Antibody substitutions at the surface of a UPF0235 protein

The target is UPF0235 protein H0921_06575 from Gemmataceae: MTTLTVHNHPEGVVVEIWVQPRAKQNAFLGIHDGKWRIALTAPAQQGRANAALMAFLAEWLHLRRSQIVLLRGQTHRHKTLLLRDVTENQLRQHLRSLFSEGE

The starting binder is an antibody Fv: VH: EVQLQQPGPVLVKPGPSVKISCKASGFTFDDTLIHWVKQSHGKSLEWIGLVELLSGNTYYNQQFKGKATLTVDTSSSTAYMDLNSLTSEDSAVYYCTRFVWLDVDNIVWGTGTTVTVSS VL: QIVLTQSPALMAASPGEKVTITCSVSSSSRILLFHWYQQKSETSPKPWIYGAFFPESGVPVRFSGSGSGTSYSLTISSMEAEDAATYYCQQFYGRRLTFGGGTKLEIK

Predicted complex (target, then binder):
Amino acid sequence: MTTLTVHNHPEGVVVEIWVQPRAKQNAFLGIHDGKWRIALTAPAQQGRANAALMAFLAEWLHLRRSQIVLLRGQTHRHKTLLLRDVTENQLRQHLRSLFSEGE
Amino acid sequence: EVQLQQPGPVLVKPGPSVKISCKASGFTFDDTLIHWVKQSHGKSLEWIGLVELLSGNTYYNQQFKGKATLTVDTSSSTAYMDLNSLTSEDSAVYYCTRFVWLDVDNIVWGTGTTVTVSS
Amino acid sequence: QIVLTQSPALMAASPGEKVTITCSVSSSSRILLFHWYQQKSETSPKPWIYGAFFPESGVPVRFSGSGSGTSYSLTISSMEAEDAATYYCQQFYGRRLTFGGGTKLEIK
Repeated sequence: MTTLTVHNHPEGVVVEIWVQPRAKQNAFLGIHDGKWRIALTAPAQQGRANAALMAFLAEWLHLRRSQIVLLRGQTHRHKTLLLRDVTENQLRQHLRSLFSEGE
Repeated sequence: EVQLQQPGPVLVKPGPSVKISCKASGFTFDDTLIHWVKQSHGKSLEWIGLVELLSGNTYYNQQFKGKATLTVDTSSSTAYMDLNSLTSEDSAVYYCTRFVWLDVDNIVWGTGTTVTVSS
Repeated sequence: QIVLTQSPALMAASPGEKVTITCSVSSSSRILLFHWYQQKSETSPKPWIYGAFFPESGVPVRFSGSGSGTSYSLTISSMEAEDAATYYCQQFYGRRLTFGGGTKLEIK
């Protein structure tokens, strides 16, 4: 298991997510206990949090909304998502490019 | 359990260099980063730079380029910082700290090394 | 360039008082790797609150983190003598660690 804690899937990669709702901003908070911690401004109501999560990930990771599939956690803060047509290596390289600024 | 062991206090004269070790135990070879931090007068914390443990690649704070050199010996799991051209302004506590990329669970600080440069 | 500004630089609190320490970040980010550290005299900084909100293992339940955007806080709901320490906020920006100036918290 890598530090990204994603899992291979025939259609892409699976990521485990913990949602922090009712935040003042949408943000990635790091990885804790094997889950991507994501703050969302959306209220705790599950339909709104799910839509906000998928919109945040699509924008932040430069994916189409159709690539992001909620597999589990419709009504829970712990969510399991499939990112279609993405490899772990591509995801890692994208995240590294976001963090490589500043030298 | 990860631990970062640093040497105890060092008293040196101005001019020469000092090399501070940071021996890691219990660490893994995944996305480990060793950062170095200067703490002056027991308060301000300044980032010096980092070394990527697997690649040996280094990245420096511009203010410390030319002052500090960061290296790693992967066979001994030890990172090093060499401070050259010592002056009294280099007197501080120096910490190494381990960070695994994006992971918030695995931050470990070294024991710290007090460097005193006496005129 | 990210600057973290902590406030206050020095404060004291009686046992049982609520304590709030603030940290302002010069700009916000969609990637918020933000932490609080506790440092007692003659020891290394100790990770205390990670991801802005989450106490480390062993941190008393009276400690909490909050905030958003450019403003973050560490709160002690009821001050105890053992909480006297210096607290630092810290953020990663790119490869760089950036620290606040620290808040020295004393017991009255």

The site centers on a target strand running through F28, L29 and I31 to H32, together with helix residues E59, W60, R92, L95 and R96, nearby F99 and the N-terminus. Numbering is sequential along each chain. Nothing here is measured in a lab: structures and outcomes are all computed. Each mutant is compared with the template, the best design so far.

Problem: What does light L33G do in CDR-L1?

Solution: Predicted affinity is much lower. The leucine rests against target F99, and glycine has no side chain to offer, which probably costs hydrophobic contact. The mutant cannot be placed reliably.

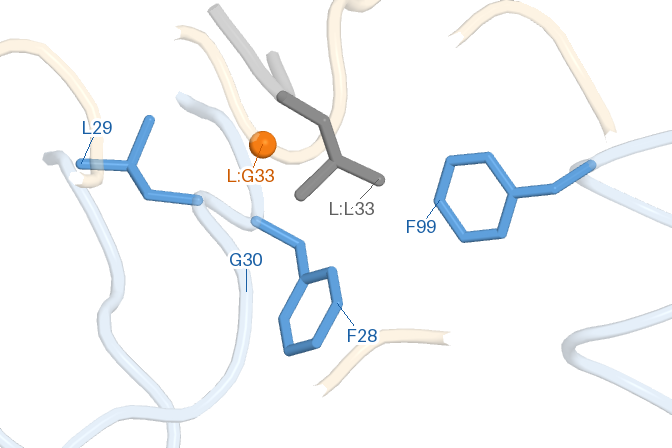
Light L33G near target F28, L29 and F99, with the old side chain gray, the new one orange and target residues blue. The close-ups each come from a single predicted structure, whose polar contacts are dashed; the text counts only contacts that most of the models share.

Problem: How do heavy Y59W in CDR-H2 and heavy V100A in CDR-H3 fare together?

Solution: The modelled interface deteriorates. Heavy Y59 has no consistent contact, while heavy V100 leans on target T3. Alanine may fall short of T3, but the pose is uncertain and neither substitution can be blamed alone.

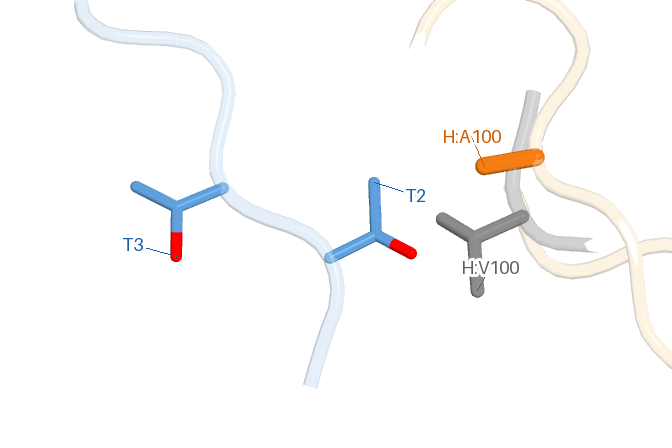
Heavy V100A beside target T2 and T3.

Problem: What about light L33V?

Solution: It is disfavored by the calculation, though less than glycine, and its pose is also uncertain. Valine keeps part of the hydrocarbon, so the trend suggests that reaching target F99 takes a side chain of leucine's length.

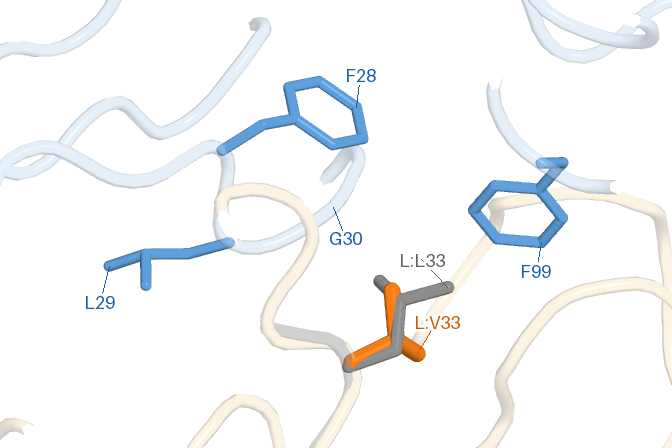
Light L33V with target F28, L29 and F99.

Problem: What happens with light R30D in CDR-L1 plus light F53L in CDR-L2?

Solution: The pair is predicted to destabilize the complex. Light D30 keeps the backbone hydrogen bond to target F28 but loses arginine's salt bridge to target E59, a fellow acid. Light position 53 shifts from target L29 to Q20, and light S68 leaves target K24. The charge reversal is a plausible cause, though it is not tested alone.

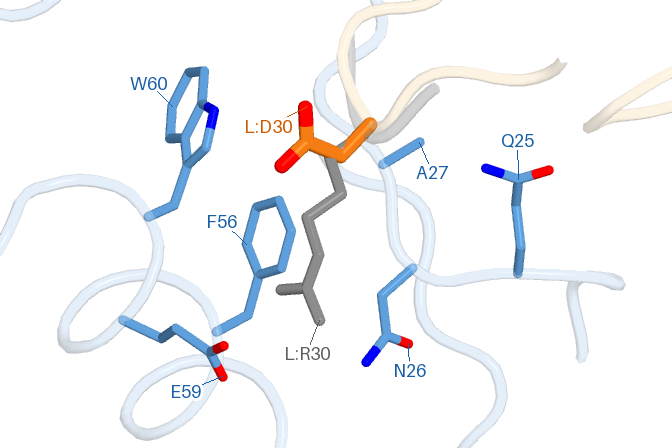
Light R30D near target F56, E59 and W60.

Problem: How does light I31L, in CDR-L1, compare?

Solution: Predicted affinity is lower. Isoleucine sits against target W60 and F99, and leucine keeps both while adding target F28 and L98. The contacts do not explain the loss.

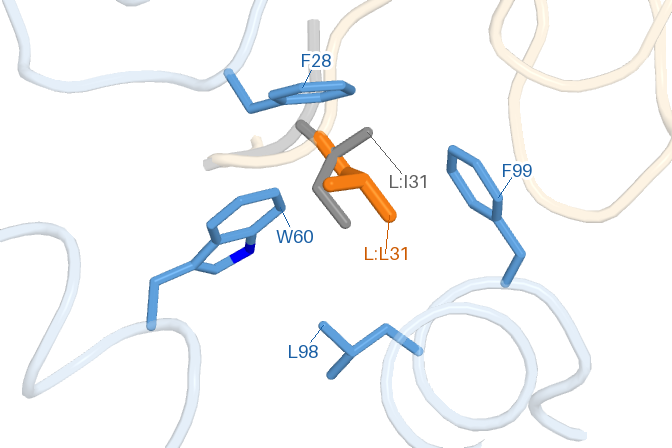
Light I31L among target F28, W60, L98 and F99.

Problem: What is the effect of heavy D105H in CDR-H3?

Solution: It is expected to hurt. The aspartate lies against target H32 and hydrogen bonds to it and to the backbone of target D33. Bulkier histidine may fit this polar spot poorly, though its placement is unresolved.

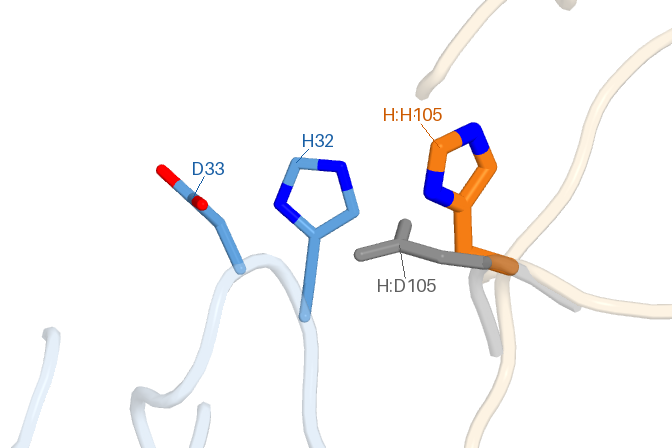
Heavy D105H next to target H32 and D33.

Problem: What does heavy L102V do in CDR-H3?

Solution: The modelled interface deteriorates sharply. The leucine nestles among target F28, I31 and F99, while its backbone hydrogen bonds to that of target I31. Valine gives no dependable pose and presumably matches the shape of this hydrophobic patch less well.

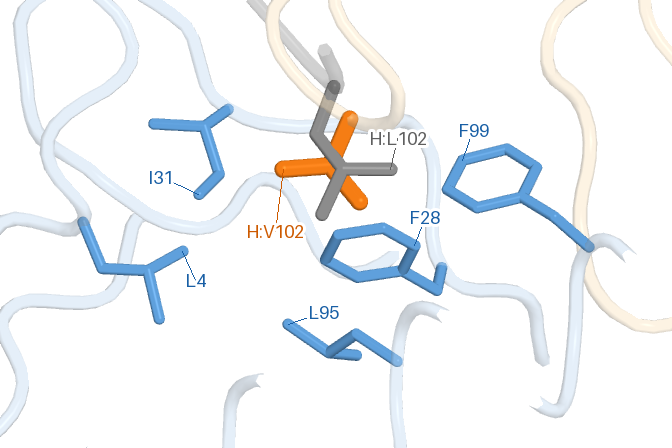
Heavy L102V with target F28, I31 and F99.

Problem: And heavy D105L?

Solution: This mutant is strongly disfavored by the calculation, with no trustworthy pose. Leucine's side chain cannot hydrogen bond to target H32 or D33. Histidine, which can form such bonds, costs less, consistent with a preference for polarity here.

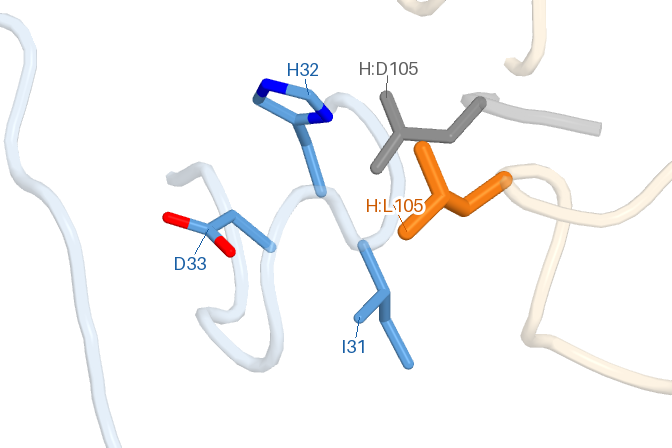
Heavy D105L beside target I31, H32 and D33.

Problem: How does heavy L102Y fare?

Solution: Predicted affinity is lower, although the drop is smaller than with valine. The pose is uncertain, but tyrosine may cover some of the patch around target F28, I31 and F99 without fitting it as leucine does.

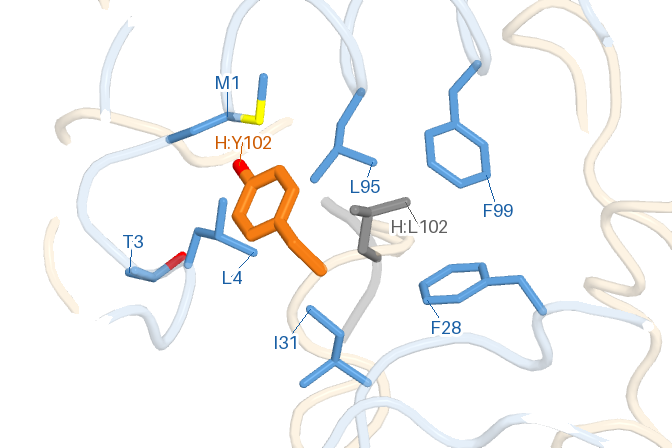
Heavy L102Y near target F28, I31, L95 and F99.

Problem: What follows from light G51D with light F54S, both in CDR-L2?

Solution: They are predicted to destabilize the complex greatly. Light G51 grazes target L29, and light F54 lies against it. Adding a charge and removing a ring could each spoil this greasy contact, but their effects cannot be separated and the pose is unreliable.

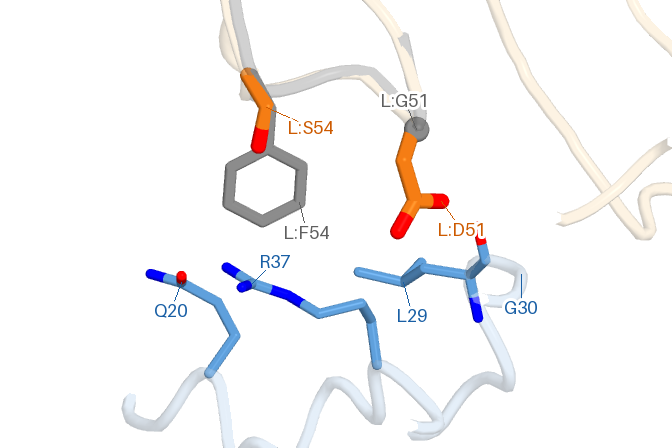
Light G51D and F54S, laid onto the template's pose, near target Q20, L29 and R37.

Problem: What does light Y93S do in CDR-L3?

Solution: The modelled interface improves. The tyrosine has no lasting target contact, and serine only brushes target F99. That hardly explains the gain, though losing the ring may let neighboring loops settle. This mutant becomes the template.

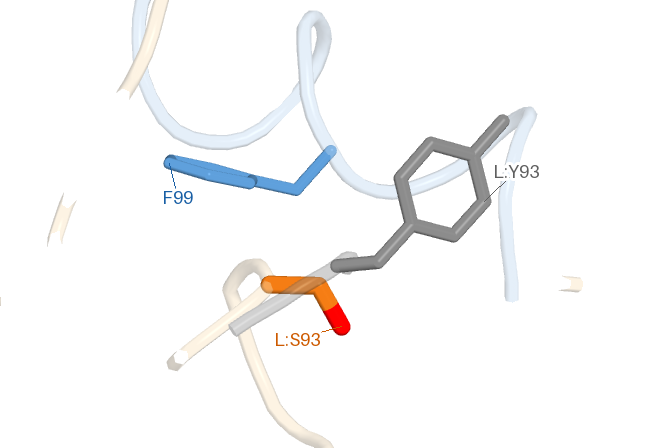
Light Y93S near target F99.

Problem: How do heavy D30M in CDR-H1 and light G94F in CDR-L3 combine?

Solution: Together they are expected to hurt. Light position 94 goes from skimming target F99 to pressing against target R96 and F99. Heavy position 30, loosely in touch with target M1, T2 and T3, keeps only faint contact with M1. Either substitution could be responsible.

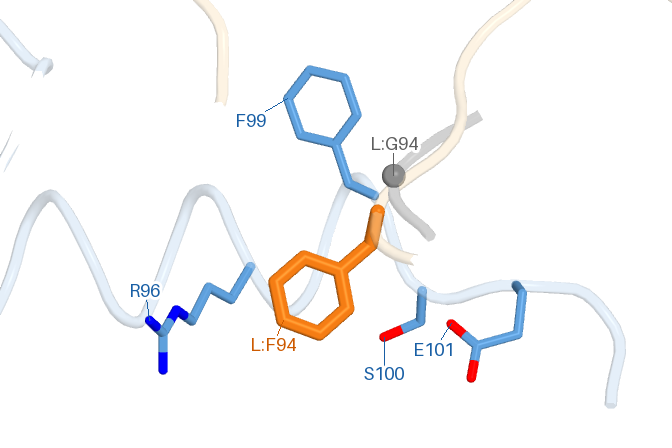
Light G94F with target R96, F99 and S100.

Problem: What about heavy D30T alone?

Solution: Predicted affinity is far lower, and the pose becomes uncertain. The aspartate's glancing contacts with target M1 to T3 do not account for so large a loss. Its charge, which methionine also removes, may matter.

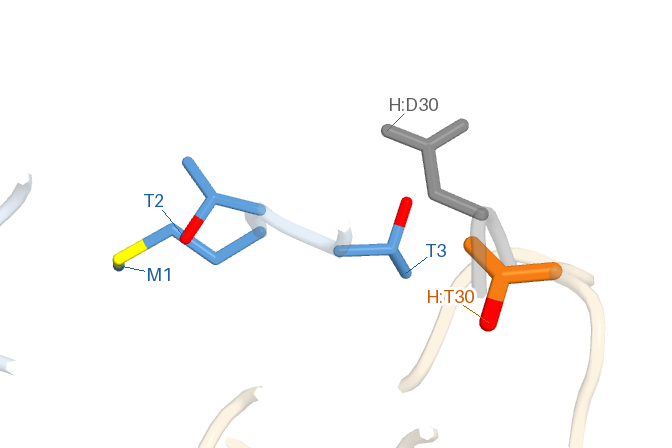
Heavy D30T beside target M1, T2 and T3.

Problem: How does heavy L102I compare?

Solution: It is heavily disfavored by the calculation and cannot be placed with confidence. Isoleucine matches leucine in size but, like valine, branches next to the backbone. The patch at target F28, I31 and F99 seems sensitive to shape.

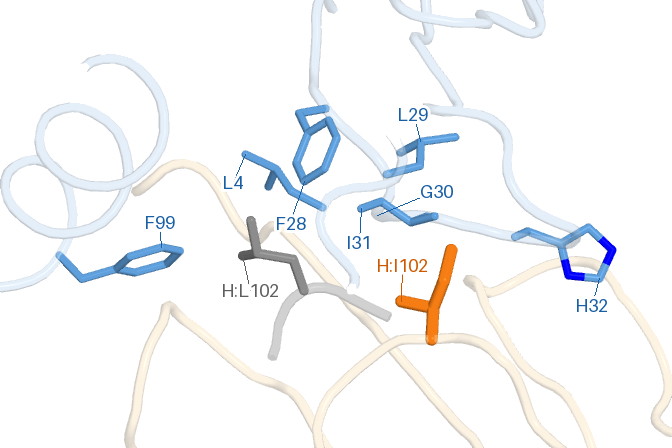
Heavy L102I, laid onto the template's pose, near target F28, I31 and F99.

Problem: What is the effect of heavy D103Y in CDR-H3?

Solution: Predicted affinity is much higher. Aspartate only grazes target I31, whereas tyrosine lies against target T2, T5 and I31 and hydrogen bonds to the backbone of target T3. The ring likely covers underused surface, with its hydroxyl suiting the polar surroundings. Elsewhere, heavy D31 gains a salt bridge to target R96, and heavy D105 loses its hydrogen bond to target H32. The template now includes D103Y.

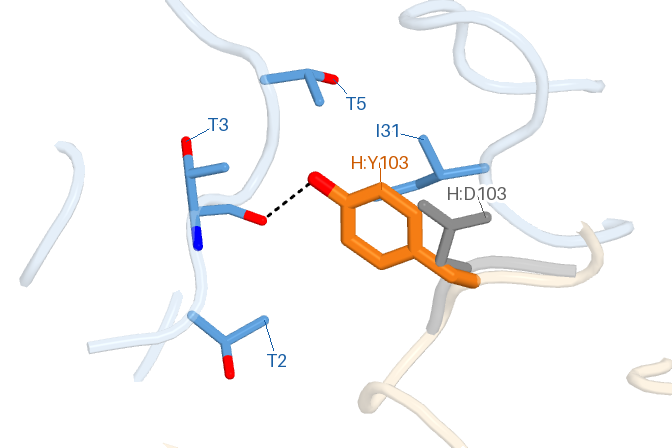
Heavy D103Y with target T2, T3, T5 and I31.

Problem: What happens with light Y50S in the framework plus light F92S in CDR-L3?

Solution: The pair is predicted to stabilize the complex. Light position 50 gives up its contact and hydrogen bond with target H32, and light position 92 has no steady contact before or after. CDR-L1 rearranges: light S28 hydrogen bonds to target Q25 and light L33 meets target F28 and L29, while light R30, I31 and L32 leave target F56, L98 and L29 respectively. The benefit may be indirect, and neither substitution can claim it alone. Both join the template.

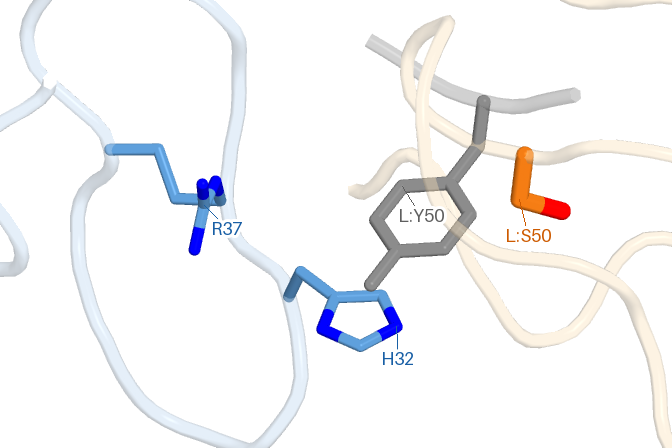
Light Y50S near target H32 and R37.

Problem: What does light R95H do in CDR-L3?

Solution: Predicted affinity is essentially unchanged. Arginine hydrogen bonds to the backbone of target S100, while histidine touches target F99 and E103 and hydrogen bonds to E103. The exchange appears even, and the template keeps arginine.

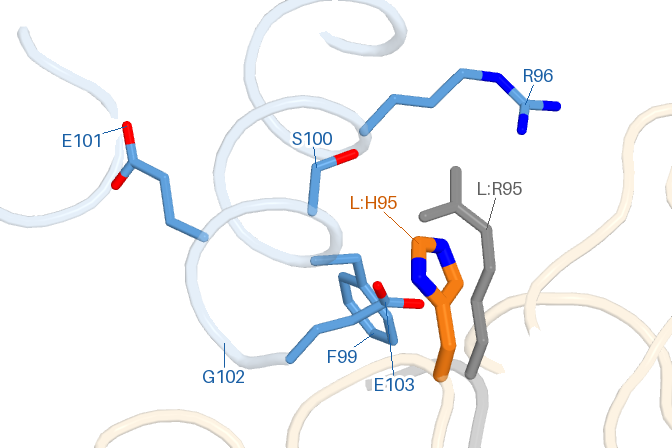
Light R95H with target F99, S100 and E103.

Problem: How does heavy L102Q fare?

Solution: It is expected to hurt badly. Glutamine retains leucine's contacts and backbone bond and also reaches target L95, but burying a polar amide there is probably costly. Heavy W101 loses target R92 and L95, and light R95 loses its bond to target S100. New contacts from heavy Y103 to target T5 and light L33 to target G30 evidently do not compensate.

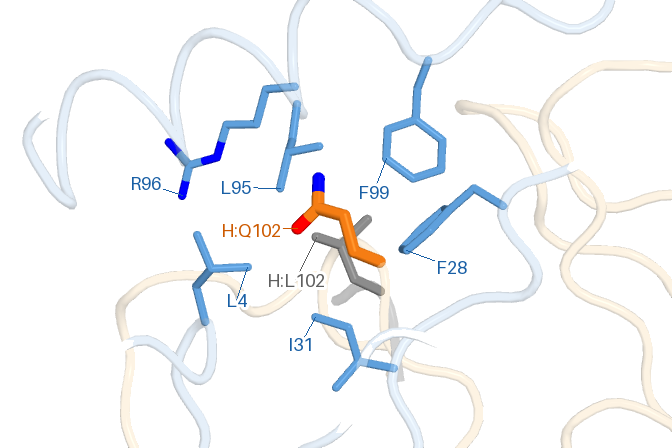
Heavy L102Q among target F28, I31, L95 and F99.

The best design carries heavy D103Y and light Y50S, F92S and Y93S. Its interface is confidently modelled, and its predicted affinity is far above that of the start.

Its sequence is: VH: EVQLQQPGPVLVKPGPSVKISCKASGFTFDDTLIHWVKQSHGKSLEWIGLVELLSGNTYYNQQFKGKATLTVDTSSSTAYMDLNSLTSEDSAVYYCTRFVWLYVDNIVWGTGTTVTVSS VL: QIVLTQSPALMAASPGEKVTITCSVSSSSRILLFHWYQQKSETSPKPWISGAFFPESGVPVRFSGSGSGTSYSLTISSMEAEDAATYYCQQSSGRRLTFGGGTKLEIK

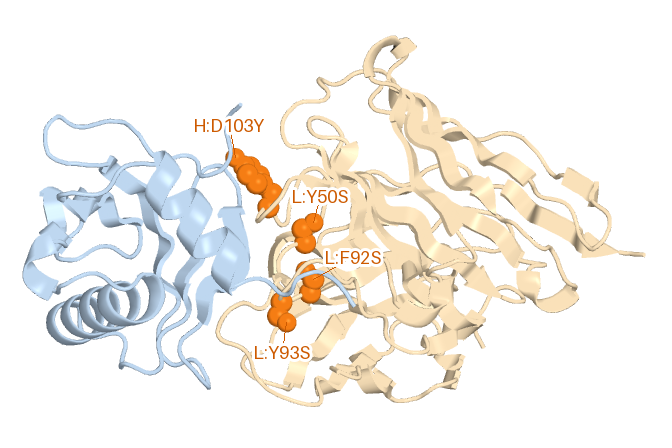
The final complex, with the target pale blue, the binder pale orange and side chains that differ from the start as orange spheres.

The predictions favor a binder that hydrogen bonds to the target strand's backbone, through heavy L102 and V104 at target I31 and light R30 and L32 at target F28, and covers the hydrophobic surface beside it. Leucine is preferred at heavy 102 and light 33, isoleucine at light 31, and tyrosine at heavy 103 toward the target's N-terminus. Heavy W101, never varied, lies along the target helix from R92 to R96.

Around that core, the calculations favor aspartate at heavy 30 and 105. Evidence from paired substitutions supports keeping light R30 opposite target E59, along with light G51 and F54. Serine is favored at light 93 and jointly at light 50 and 92, while light 95 accepts arginine or histidine. The changes to avoid are shortening light L33, putting a hydrophobic residue at heavy 105, and altering the shape or polarity of heavy L102.